Substitutions in a minibinder against 2-amino-4-hydroxy-6-hydroxymethyldihydropteridine pyrophosphokinase

The target was 2-amino-4-hydroxy-6-hydroxymethyldihydropteridine pyrophosphokinase from Gammaproteobacteria.

Target sequence: MTELAGGYLLGLGSNINPQHNFAAIVRQLLRHFDALHLSRVLHIPPVGMNSHRDFLNAVAFLETDMEEAALKAICNKIEVELGRDREDPNSKLKDRPADIDILAHFSSPDDWQRSASSLTDEYFLYPLINELRAFLTDAATTPIMQKGTLVSTDGLTFGETAATIHRD

Starting binder sequence: SRAVEEFLEKFEEANQEAVDELERKLEDGEEITEEDVKRMLKQMKFDYQMALEFIAQNNDNDEEATELAREIHQEFLEAFEEAVRRYR

Predicted structure:
């Protein structure tokens, strides 16, 4: 069994042209990393009454020894390049072409045993975190009944199931 | 398990927030469109589906947690639909 290197658990999202922009997130991350481990992509209704746009969301794991501050800088740069307005006082409530959140740094295999509630308050991600854990540790889990959303744009195809996506 | 209990607390809070938001807007005289109602019901249904999936994944999975999730969903769905009917 291949032992996982340390790395970071990420939350990925988009609700502006999400087919295009979610693929762009993945492509931009792969400019910096050899591979990205990704859960299925869920189609999620908007939260609250202030937005009417559905989201695409997934959880990802990046194997890297990069410092968190350096990774954060890369993630912020990708968000800026895809159009996030960080000067808008309502940016957290607004539509997001790209949303990349660092959920946790995992430095050992035992970190995969951390509860999902210790990793994020976004409880709709919990089944995706469990799916990704099972995929990466080759463990059995009850499959998610919610179907994954196919993302097939610009030479990338993913989202229906958990998968490892490689740089070209 | 504690993970399931914490999840169900968040699930219940989300349902309560949805009903409260609808009632607040209706009390303020805001126009609530049929599309707004459909969107909010879709959120509630999605949250319920994710609750059932999380319970199943944890394999503490028991009929009690599943029944509680169902009861929460039904309670707030009924409250939501009643609010819509009262103010239509």

All structures and binding outcomes described here were computationally predicted rather than measured.

In trial 1, binding with Q49L was predicted to improve greatly over the starting design. The glutamine, in the binder's second helix, had only grazed target Q146, whereas leucine lay against both M145 and Q146. Binder E53 also gained a salt bridge to target R40. A nonpolar side chain probably suited the neighbouring methionine better, and this variant became the running best.

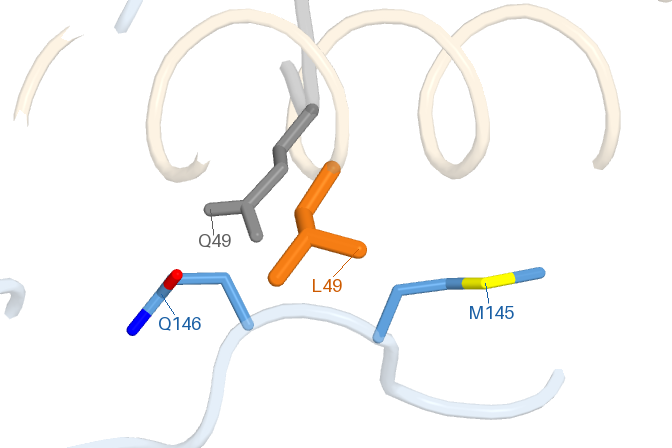
Q49L beside target M145 and Q146, with the old side chain in gray, the new one in orange and target residues in blue. Dashes in these pictures mark polar contacts in a single prediction; the description keeps to bonds found in a majority of the models.

Bearing E53L, the binder in trial 2 was predicted to bind much less strongly than the running best. Besides pairing with target R40, the second-helix glutamate had touched I144 and M145 and hydrogen-bonded to the backbone of M145 and Q146. A leucine side chain can form neither salt bridges nor hydrogen bonds, a plausible cause, although this variant could not be placed reliably on the target.

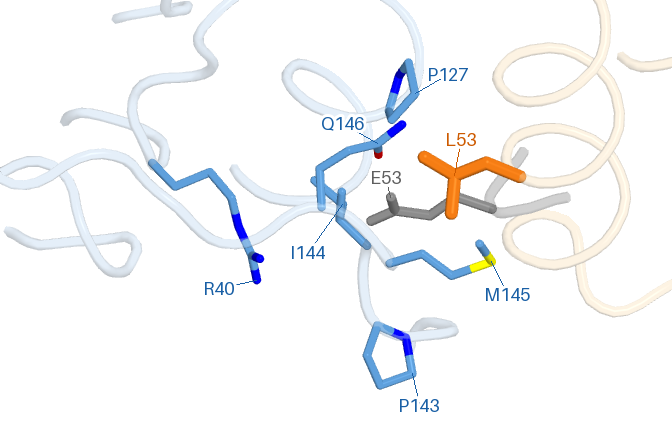
E53L with target R40, P127 and P143 to Q146.

In trial 3, F54Y sharply lowered predicted binding. Both rings at this second-helix position rested against target Y126 and P127, but the salt bridge from binder E53 to target R40 disappeared. The added hydroxyl may have fitted poorly against this largely nonpolar surface.

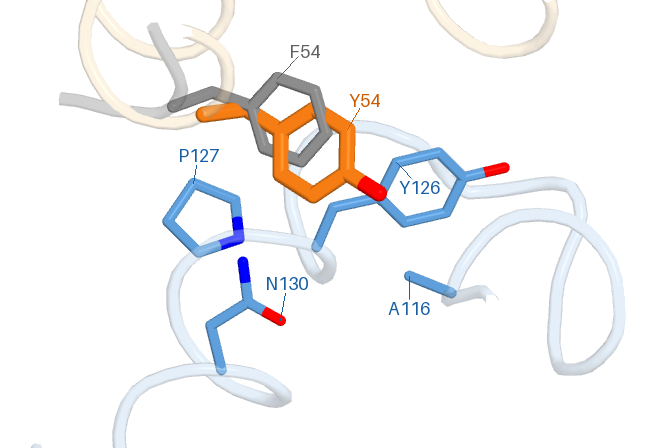
F54Y with target A116, Y126, P127 and N130.

The A14I variant of trial 4 was computed to bind far more weakly. Isoleucine in the first helix made fuller contact with target Y123 than alanine had, yet binder E53 lost target R40 and binder F54 lost target P127. The extra bulk may have shifted the binder at the expense of these contacts.

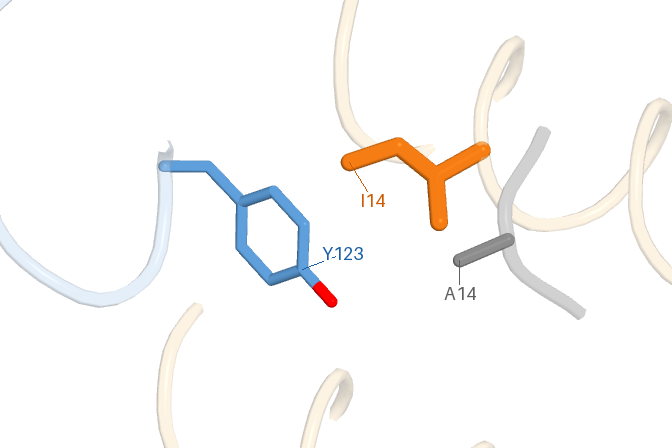
A14I beside target Y123.

In trial 5, binding with F46Y/L52V was predicted to worsen greatly. In the second helix, F46 had nestled against target I44, P45 and Q146, while L52 had only brushed target M145. The variant had no dependable modelled position, and this trial alone could not apportion the loss between the substitutions.

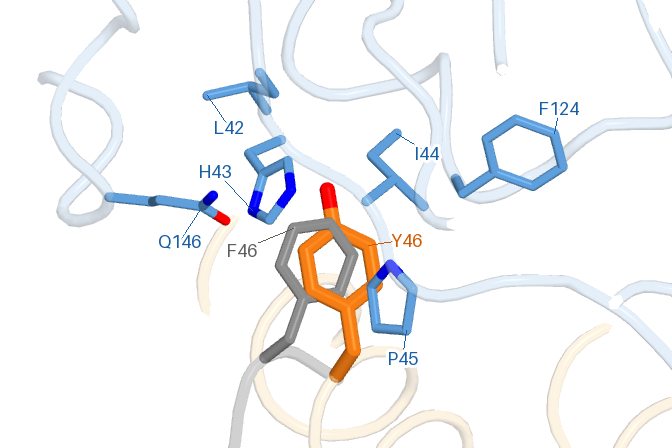
F46Y with target L42 to P45, F124 and Q146.

Carrying F46T, the binder in trial 6 was expected to bind much less strongly. Its placement was again uncertain. Threonine is short and polar, and probably could not fill the space that the phenyl ring had occupied beside target I44 and P45.

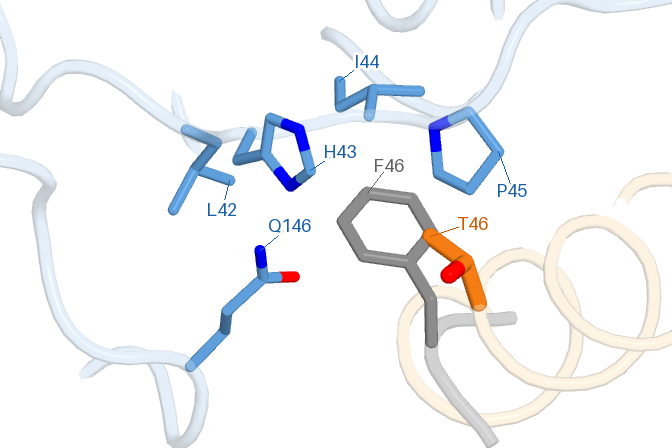
F46T with target L42 to P45 and Q146.

In trial 7, D36N/R39Q cut predicted binding steeply. In the second helix, D36 had lain against target M49, and R39 had contacted target P46 and H52, hydrogen-bonding to the histidine. N36 only skimmed M49 and H52, while the shorter Q39 retained just P46. A looser hold on this target loop was a likely cause, but neither substitution was tested alone.

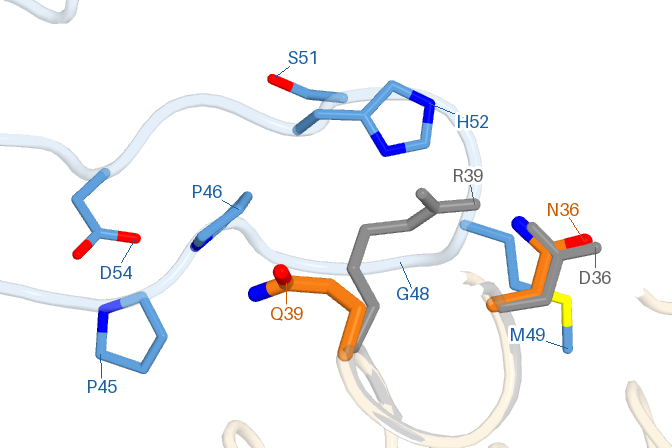
D36N/R39Q with target P46, M49, H52 and nearby residues, the old binder overlaid on the new pose.

The F46Y variant of trial 8 was predicted to bind far more weakly, and no reliable complex emerged. The added hydroxyl was therefore damaging even without L52V. Together with F46T, this suggested that the site beside target I44 and P45 accommodated polar groups poorly, whether or not a ring was present.

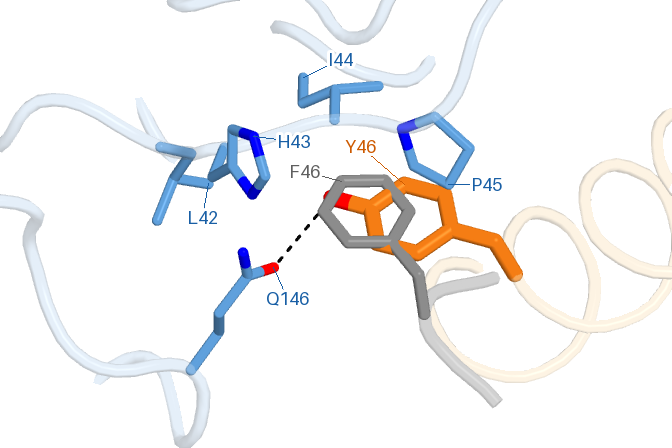
F46Y with target L42 to P45 and Q146.

In trial 9, binding with A14Y was computed to worsen markedly. Tyrosine leaned against target Y123, but binder K10 lost its contact with that ring, and binder R39 lost its hydrogen bond to target H52. As with isoleucine, more contact at position 14 came with losses elsewhere, suggesting little spare room.

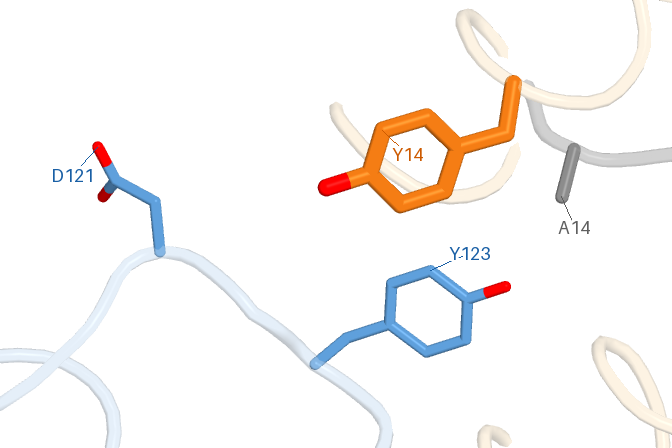
A14Y with target D121 and Y123.

With E53Q/F54Y, the binder in trial 10 was predicted to bind less strongly. Q53 touched target P127 and I144 and kept a hydrogen bond to the M145 backbone, but lacked the links to R40 and the Q146 backbone. Y54 contacted target A116 and Y126 and no longer P127. The contacts did not explain why this loss was milder than with F54Y alone.

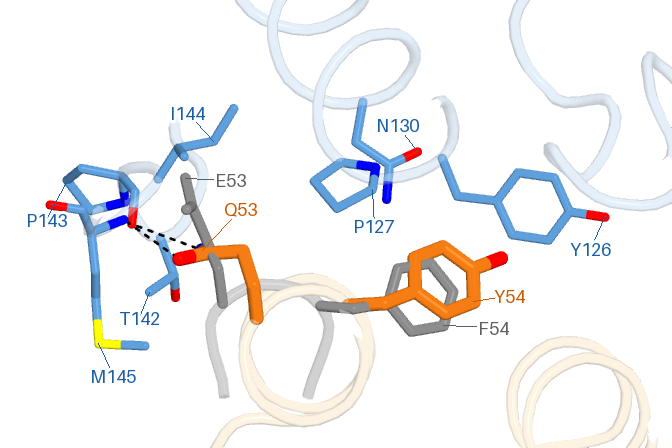
E53Q/F54Y with target Y126, P127, N130 and T142 to M145.

In trial 11, E53A lowered predicted binding. Alanine touched only target P127, giving up the salt bridge and the hydrogen bonds to the target backbone. Binder A56 gained a backbone hydrogen bond to target T142, which apparently did not make up for the missing carboxylate.

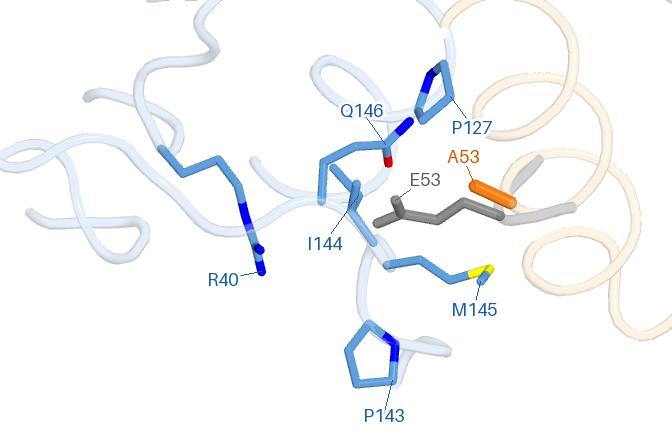
E53A with target R40, P127 and P143 to Q146.

The E53Q variant of trial 12 was expected to bind much more weakly. Glutamine hydrogen-bonded to the backbone of target P143 and M145, but, being neutral, formed no salt bridge with R40. Every replacement at position 53 had removed the charge and fared worse, which pointed to a need for the carboxylate. Why alanine cost less than glutamine was unclear.

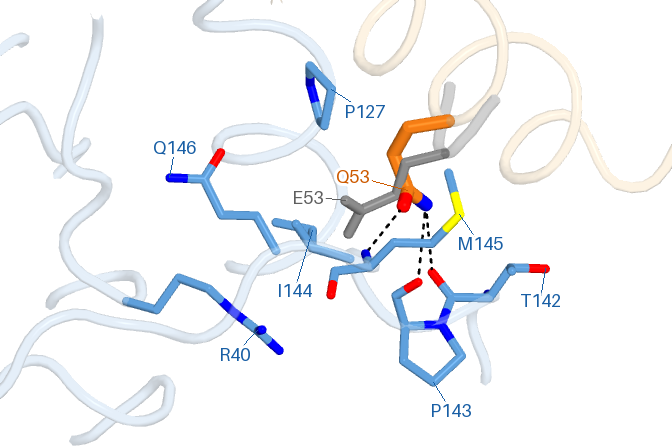
E53Q with target R40, P127 and T142 to Q146.

In trial 13, binding with K10L was predicted to fall steeply. Leucine in the first helix lay against target Y123 just as lysine had. Binder Q43 lost contact with target V47, and binder E53 lost its hydrogen bond to the target Q146 backbone. Lysine may have better suited the nearby acidic target D121, but they formed no salt bridge in the running best, so the contacts left the large loss mostly unexplained.

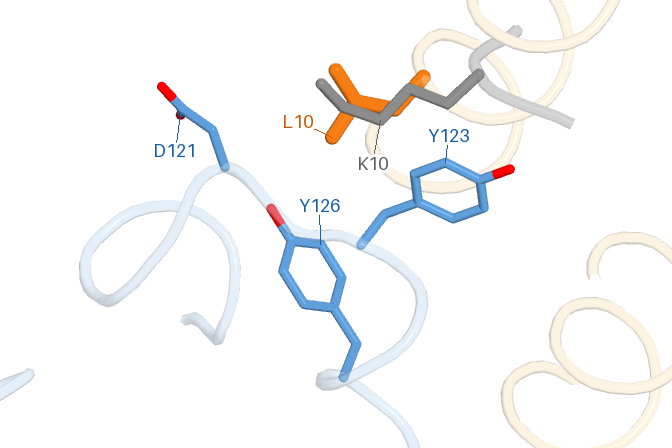
K10L with target D121, Y123 and Y126.

Bearing A56L, the binder in trial 14 was computed to bind far less strongly. Like alanine, leucine at this second-helix position only grazed target T142. Meanwhile binder E53 lost its salt bridge to target R40, and binder Q57 lost its snug contact with target N130. The larger side chain seemed to disturb its neighbours without adding useful contact.

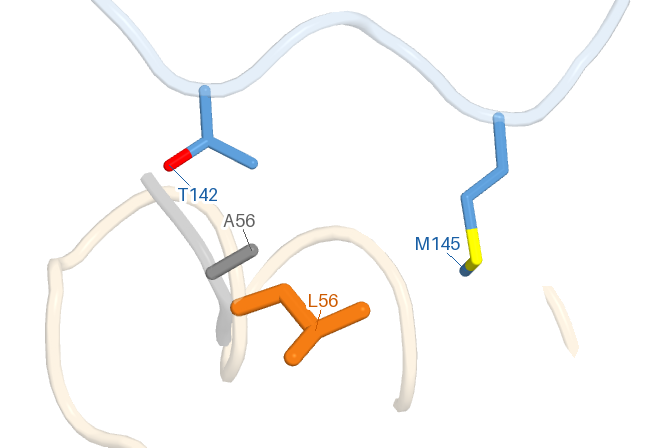
A56L with target T142 and M145.

In trial 15, K25F/F76Y raised predicted binding. Phenylalanine in the first helix gave up the lysine's hydrogen bond to target N50 but kept contact with M49, which binder L22 now also reached. Position 76, in the third helix, made no lasting target contact with either side chain. An aromatic ring against methionine is often favourable, but the gain could not be assigned to either substitution. Both were carried into the new running best.

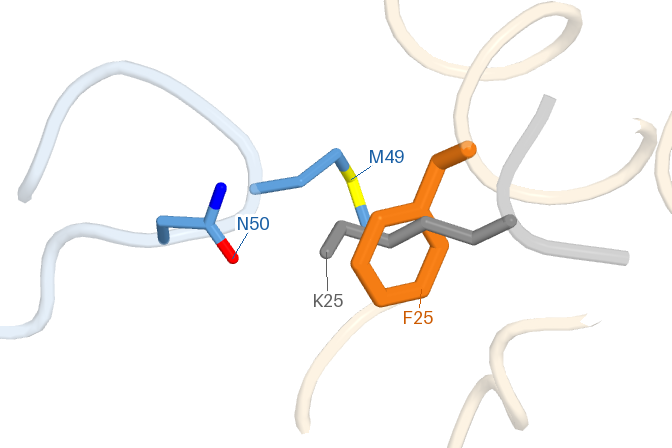
K25F with target M49 and N50.

The Q43R variant of trial 16 was predicted to bind more strongly than that design. Glutamine in the second helix had only skimmed target I44 to V47, whereas arginine lay along I44, P45 and V47 and hydrogen-bonded to the P45 backbone. Binder R39 also regained its hydrogen bond to target H52, lost in the previous trial. Arginine probably suited this loop by offering both a long aliphatic stem and a donor for a backbone carbonyl. The substitution was kept.

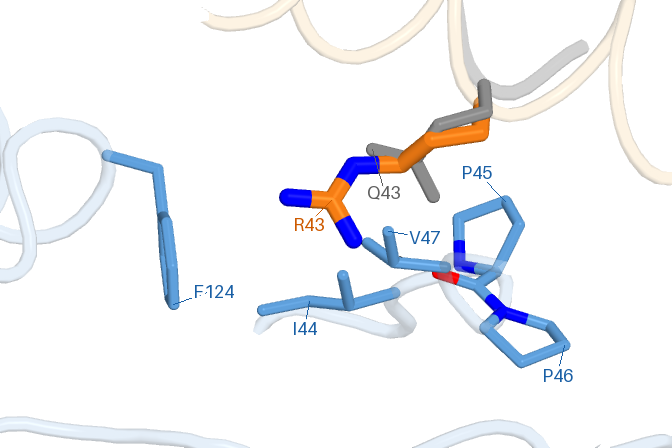
Q43R with target I44 to V47 and F124.

The best design overall thus carried K25F/Q43R/Q49L/F76Y. It was predicted to bind far better than the starting design, with a confidently modelled interface.

Final binder sequence: SRAVEEFLEKFEEANQEAVDELERFLEDGEEITEEDVKRMLKRMKFDYLMALEFIAQNNDNDEEATELAREIHQEYLEAFEEAVRRYR

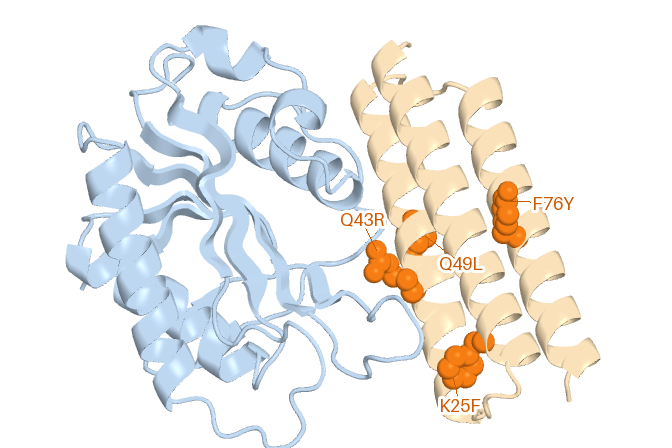
The final complex, with the target in pale blue, the binder in pale orange and side chains that differ from the start as orange spheres.

Against this target, the predictions favored an interface carried mainly by the binder's second helix. They favored phenylalanine at position 46 against target L42, I44, P45 and F124, phenylalanine at 54 against target Y126 and P127, and leucine at 49 beside target M145. Position 53 did best as glutamate, able to reach both target R40 and the M145 and Q146 backbone. Along the target loop from P45 to H52, they favored arginine at 43 and, on the evidence of paired substitutions only, D36 with R39 and F25 with Y76. They disfavored hydroxyl-bearing side chains at 46 and 54, neutral residues at 53, leucine in place of K10, and bulky replacements for A14 or A56.